# Designing a minibinder against a rhodanese domain-containing protein

How does a small protein grip a surface that is both positively charged and greasy? This site, on a rhodanese domain-containing protein from a Gammaproteobacteria bacterium, mixes flexible arginines with exposed leucines. A partner must accommodate the charges while shielding the hydrocarbon from water. Every structure and outcome here is computed, with no binding measurement behind it.

Target sequence: MSDVQNWDPTLYTLGQTHRDLLNLVVANTTDNQLQLTLEQLDSLRAIFLIDARTWTEFASDKKDAEVVSWIKLFTLCPEQYSGFDREDDSPVIALVRVLRLRGGYPTYLTAWIKQHSTNRFLPHGSLADRLSKN

Starting binder, 93 residues: SEEERIKHYEKLANRVVELSEYDLEDFDFQDLITMSQILTYLSKKLKDKELHKKMVKSFKEIVERLYKIGKPEQMAEVEKAKKNYEIVKALNN

Computed backbone of the complex, before any changes:
């Protein structure tokens, strides 16, 4: 018996293939400059749209450093490529929350995000901006 | 319209609840005071009992954080926020 009840195309999941993709892209990043192939870009755009609950569950059993690297990746993507237009529900928000709840959020990371992002819904954003979310 | 205004207040209350649950350490002392003032105001405008319970929980967490980070010269403001929390907690909305 297979456990395939969640393979509805409208109910995106994250698994090892996506983890391998994320880590490959992270490994190929130099000086915070992403070097995405077209196929990688299309794949990242698709998983960028996956909801906060799924990202939270996916990250729950991953090492802090791995999750930090994905936070950085998704902070950089909207700044360097089109098609990452979900500012108020960025995966960065869910991933930051995972690390904070388990005590793994590095003290430097909010300043780093501020330096590399214009998205005011992320941790560096003002209260007024973060209250204005849909 | 009145319905649109209440809907907007409910959205704002739920947003403060969410930020309080997950993101309180992003906010400085003045932001936390502002969140407490928003919850005080909204508790008087909203009558949803389940949302009220969430707002009371959030308000408690905000007050606890204010005591943790408040400087001695800020404690009068913290005590005012605590007093407002007790008033909101006592409301039967």

The target presents Arg97, Arg100, Leu127, Arg130 and Leu131 on helices, and Phe121, Pro123, Lys133 and Asn134 on loops. The binder meets this surface with helix 1, the following loop and helix 2. Each variant is built from the best design so far and compared with it.

## The scaffold and helix 1

The first variant combines H8A in helix 1 with S58A and F59H in helix 3. None of the original residues touches the target steadily. Predicted affinity rises, and all three replacements are carried forward. The new side chains make no steady contact either. Alanine may help by favoring a helix, but the contacts offer no explanation.

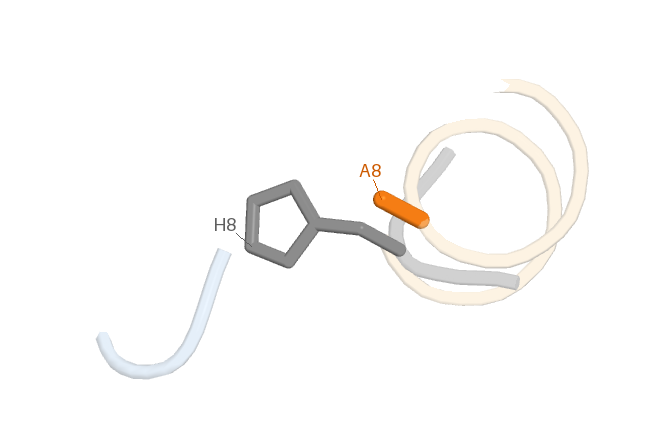
H8A, with no target residue near enough to draw; close-ups show old side chains in gray, new ones in orange and target residues in blue. Here and below, any dashes link polar atoms that lie close in one sampled model; the discussion ignores those that don't recur across predictions.

Next come R15D and E18W. Binder Arg15 lies against target Leu131 and Lys133, while binder Glu18 forms a salt bridge with target Arg97. Predicted affinity falls sharply, and no reliable bound arrangement emerges. Aspartate might seem suited to a positive surface, but it lacks arginine's reach, and tryptophan cannot supply Glu18's charge. Either loss could matter.

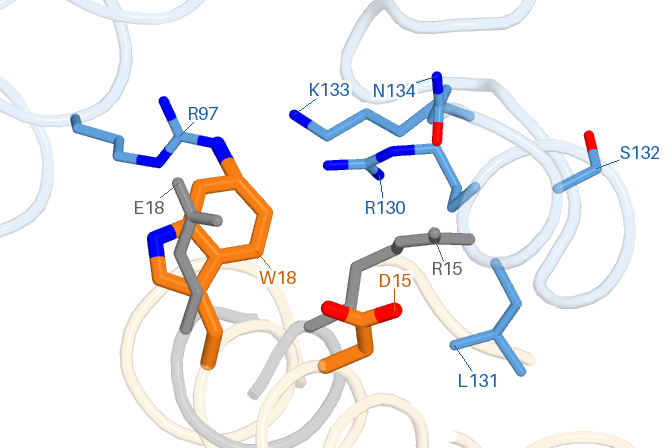
R15D and E18W, with target Arg97, Arg130, Leu131 and Lys133.

Y22L, D26E and F27L alter the end of helix 1 and the loop. Binder Tyr22 rests on target Arg97 and Leu101, Asp26 pairs with target Arg100 and Arg130 beside Pro123, and Phe27 covers target Leu127 and Arg130. The variant is strongly disfavored by the calculation, which cannot place it with confidence. Since glutamate preserves the charge, losing the aromatic rings is a plausible cause: their flat faces pack well along arginine side chains.

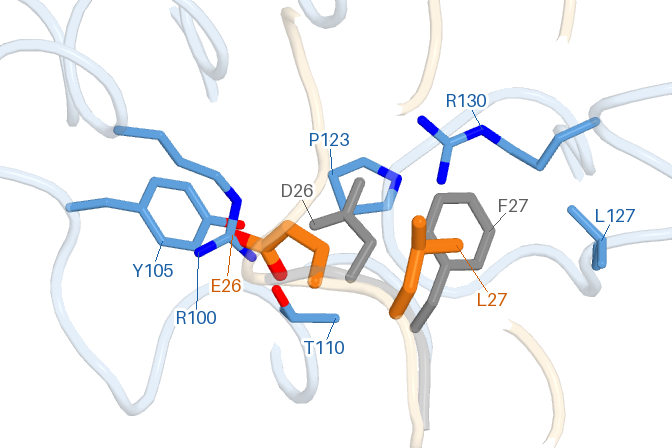
D26E and F27L laid onto the earlier design's pose, with target Arg100, Pro123, Leu127 and Arg130.

## Outlying positions and the loop

E10K and S20A replace helix 1 residues that have no steady target contact. This variant outperforms the best design so far in silico, and both replacements stay. Neither new residue engages the target, so any benefit is probably indirect, perhaps through the stability of the helix that carries most of the interface.

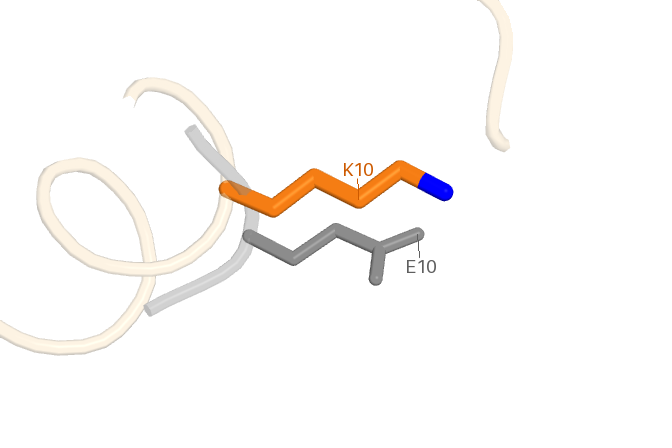
E10K, with no target residue close enough to be drawn.

E61L, in helix 3, is paired with K71T, in a loop. Again, neither original side chain has a steady partner on the target. Predicted affinity is higher, and the pair is kept. Binder Leu61 and Thr71 also stay clear of the target, leaving the gain unexplained by contacts.

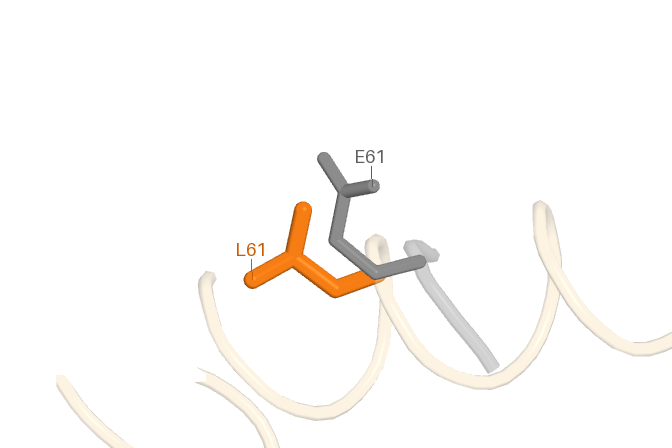
E61L, with no target residue within drawing range.

D26M, F27L and D31V return to the interface. Binder Asp26 bridges target Arg100 and Arg130, while Phe27 and helix 2's Asp31 both lie against target Leu127. The modelled interface deteriorates severely, leaving no trustworthy pose. Methionine cannot form salt bridges, which probably hurts. F27L also appeared in the earlier variant that lost its pose, casting suspicion on it without isolating it.

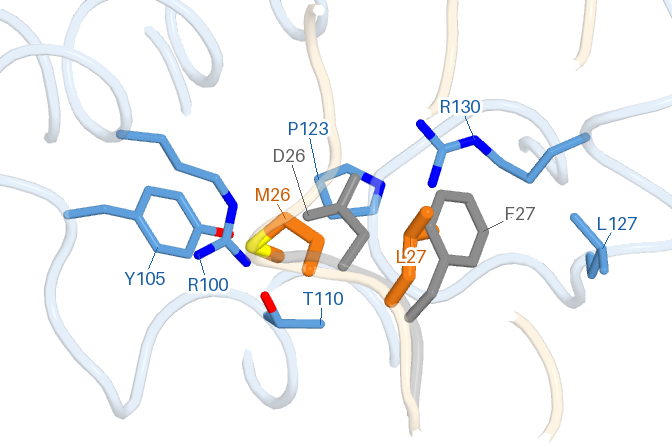
D26M and F27L superimposed on the earlier design's pose, with target Arg100, Pro123, Leu127 and Arg130.

## Around binder position 15

Binder Arg15 sits close to the like charges of target Arg97, Arg130 and Lys133, yet it hydrogen-bonds to Arg130's backbone and packs against Leu131 and Lys133. R15A is tested with D23A and E25M, where binder Asp23 pairs with target Arg97 and Arg130, and Glu25 with target Arg100. Predicted affinity is lower. Ala15 still touches Leu131 and Met25 still touches Arg100, but Ala23 only grazes Arg130. Binder Glu18 switches its salt bridge from Arg97 to Lys133 and nears the like charge of target Asp89, while binder Val16 meets Leu131. This rearrangement may partly offset the lost polar contacts.

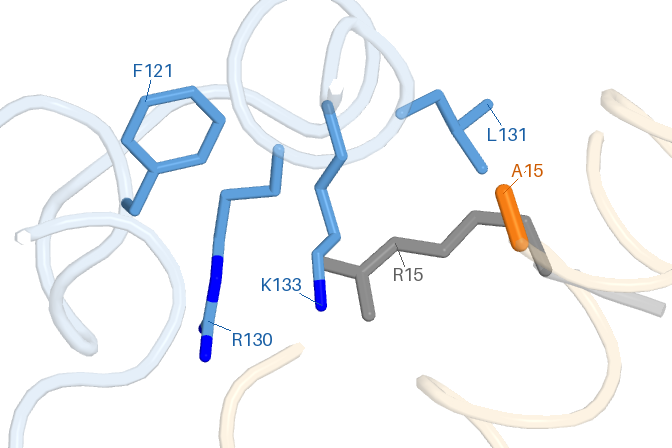
R15A, with target Phe121, Arg130, Leu131 and Lys133.

R15S and E18I replace that same arginine and the glutamate paired with target Arg97. The variant underperforms by a wide margin in silico. Binder Ser15 scarcely reaches target Leu131, and Ile18 only brushes Arg97. The likely cost is losing a backbone hydrogen bond, packing and a salt bridge together.

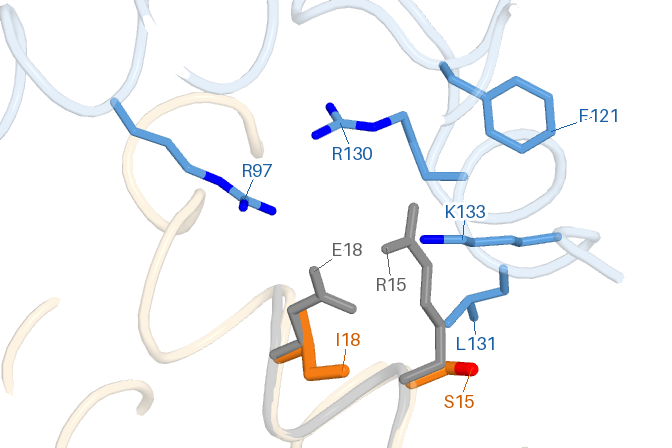
R15S and E18I, with target Arg97, Arg130, Leu131 and Lys133.

R15K keeps the positive charge beside target Arg130 and Lys133, while D31H replaces an aspartate resting on target Leu127. Predicted affinity falls steeply. Binder Lys15 packs on target Leu131 and His31 on Leu127, but the backbone hydrogen bond is gone. So is a contact between binder Lys11 and target Asn134, present in the best design so far. Arginine's flat, hydrogen-bonding guanidinium group may matter more than its charge, although His31 could share the blame.

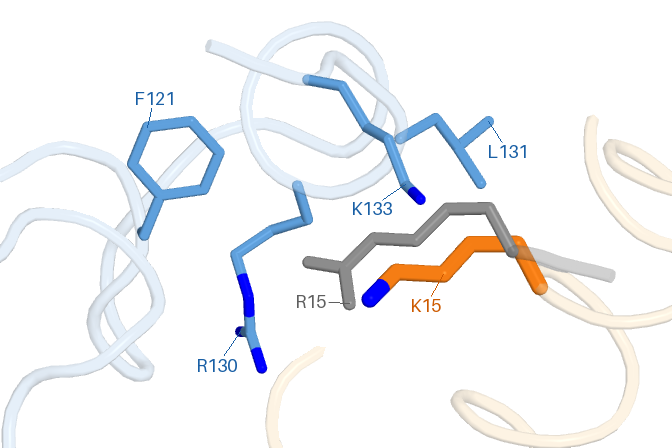
R15K, with target Phe121, Arg130, Leu131 and Lys133.

L12N and R15Q change two binder residues that both lie against target Leu131. The calculation strongly disfavors the pair. Asn12 makes no steady contact, and Gln15 hardly meets target Leu131 or Lys133. These smaller or more polar side chains probably leave the target's leucine poorly covered.

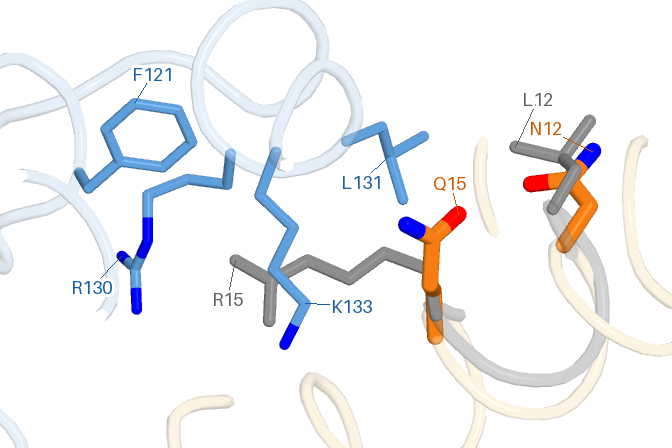
L12N and R15Q, with target Phe121, Arg130, Leu131 and Lys133.

R15H and D26E alter the binder's hydrogen-bond donor to the target Arg130 backbone and the aspartate between target Arg100 and Arg130. Predicted affinity is much lower. Binder His15 preserves the packing on target Leu131 and Lys133 but lacks the hydrogen bond. Glu26 retains both salt bridges, while binder Lys11 loses target Asn134 and binder Glu25 stops packing on Arg100. Position 15 is again suspect, though the longer Glu26 may also disturb its neighbor.

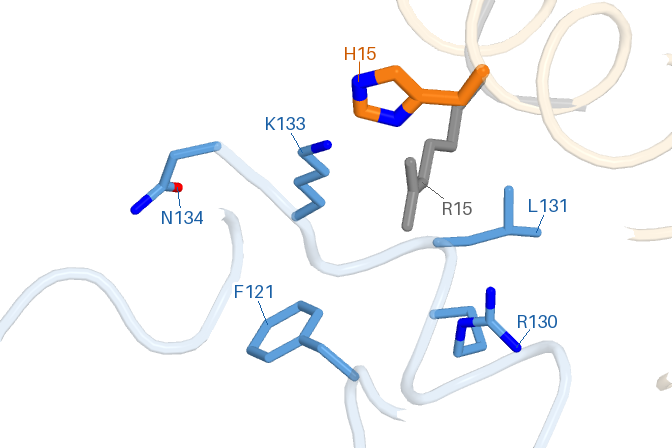
R15H, with target Arg130, Leu131, Lys133 and Asn134.

## The acidic face and its surroundings

Y22L, E25A and T34S shorten binder side chains that touch target Arg97, Arg100 and Leu127, respectively. The modelled interface deteriorates greatly, and the binder shifts. Leu22 and Ala25 have no steady contacts, Ser34 just skims Leu127, and Lys11 leaves target Asn134. In the new pose, binder Asp26 touches target His124 and makes a backbone hydrogen bond with Arg130, while binder Asp28 pairs with target Arg120. These gains apparently cannot replace the original supports.

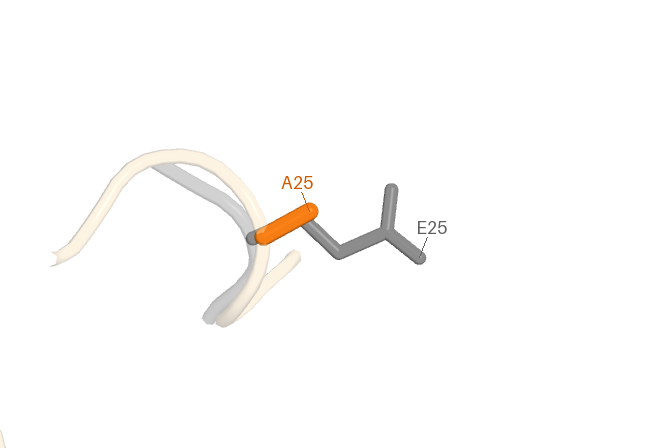
E25A, with the old binder laid onto the new pose and no target residue near enough to draw.

R15Y, E25I and F27M replace the binder's contacts with the target's Arg130 backbone, Arg100 and Leu127. This variant underperforms drastically in silico and has no dependable docked structure. All three new side chains offer nonpolar surface, which probably cannot stand in for the particular shapes and polar groups removed.

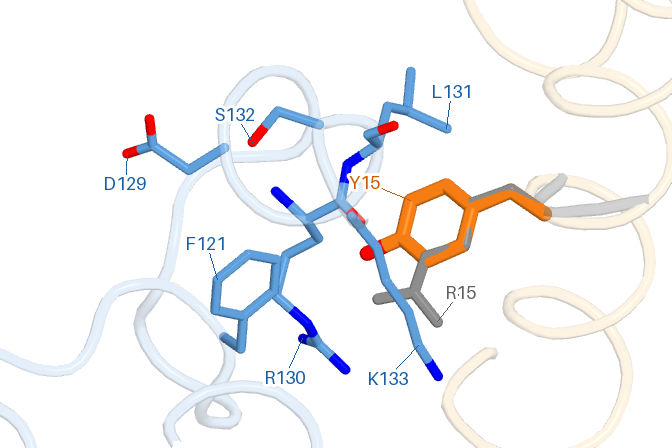
R15Y laid onto the earlier design's pose, with target Phe121, Arg130, Leu131 and Lys133.

E18R, D23E and E25I act on binder acids: Glu18 pairs with target Arg97, Asp23 with Arg97 and Arg130, and Glu25 with Arg100. Predicted affinity falls a long way, with no convincing placement of the binder. Arg18 would bring positive charge toward Arg97, and Ile25 would leave Arg100 short of a partner. Either could explain the result, so the effect of lengthening Asp23 remains unknown.

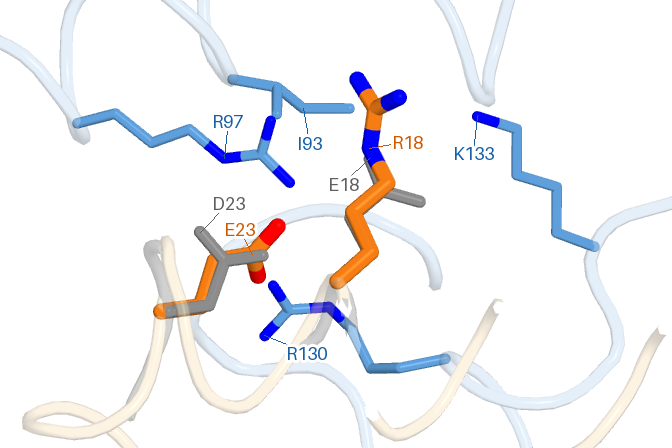
E18R and D23E overlaid on the earlier design's pose, with target Arg97, Arg130 and Lys133.

K10E and A58S restore two starting residues at positions without steady contacts, while E25L replaces the glutamate paired with target Arg100. The calculation disfavors this variant. Binder Leu25 keeps the packing on Arg100 but loses the salt bridge, and Glu10 and Ser58 remain out of contact. The missing charge is a reasonable explanation, though the reversions may contribute.

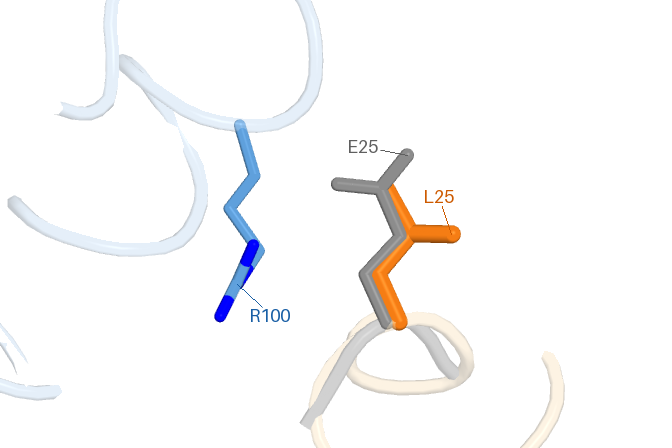
E25L, with target Arg100.

K45E, in helix 2, is combined with A58S. Neither binder Lys45 nor Ala58 touches the target steadily. Predicted affinity is essentially unchanged, and the variant is not adopted. The new residues make no steady contacts either. Unless the effects cancel, A58S is probably harmless, which points to E25L or K10E in the preceding variant.

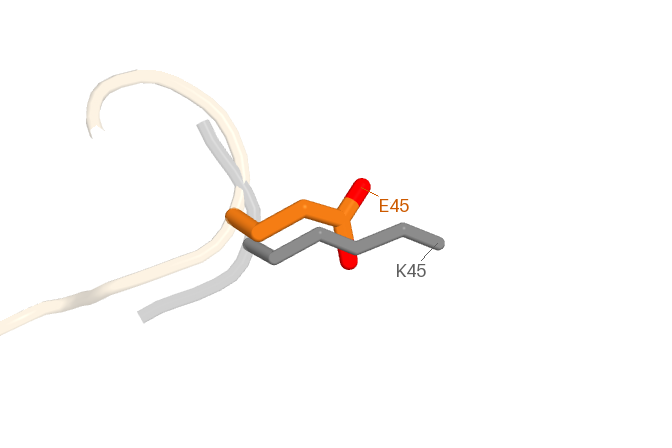
K45E, with no target residue close enough to show.

## What this target wants

The best design overall carries H8A, E10K, S20A, S58A, F59H, E61L and K71T. Its predicted affinity is far higher than the starting binder's and its interface is modelled with confidence, although none of these replacements steadily contacts the target.

Final sequence: SEEERIKAYKKLANRVVELAEYDLEDFDFQDLITMSQILTYLSKKLKDKELHKKMVKAHKLIVERLYKIGTPEQMAEVEKAKKNYEIVKALNN

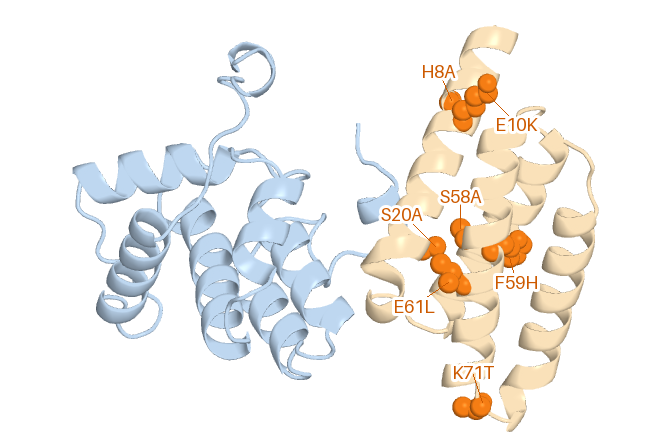
The final complex, with the target in pale blue, the binder in pale orange and side chains that differ from the start as orange spheres.

The predictions favor acids at binder positions 18, 23, 25 and 26, facing target Arg97, Arg100 and Arg130. They favor aromatic Tyr22 against target Arg97 and Phe27 against target Leu127 and Arg130. Binder Leu12 and Leu19 provide nonpolar cover for target Leu131, while binder Asp31, Thr34 and Met35 pack around target Leu127. At position 15, arginine is preferred despite the nearby positive charges, probably because it combines packing with a hydrogen bond to the target's backbone.

Since replacements always came in groups, these preferences are inferences, and Leu19 and Met35 were never varied. The calculations argue against trading interface acids for nonpolar or positive side chains, removing the aromatic rings, or replacing Arg15, even with lysine. They favor keeping this contact surface intact and seeking gains in the scaffold around it.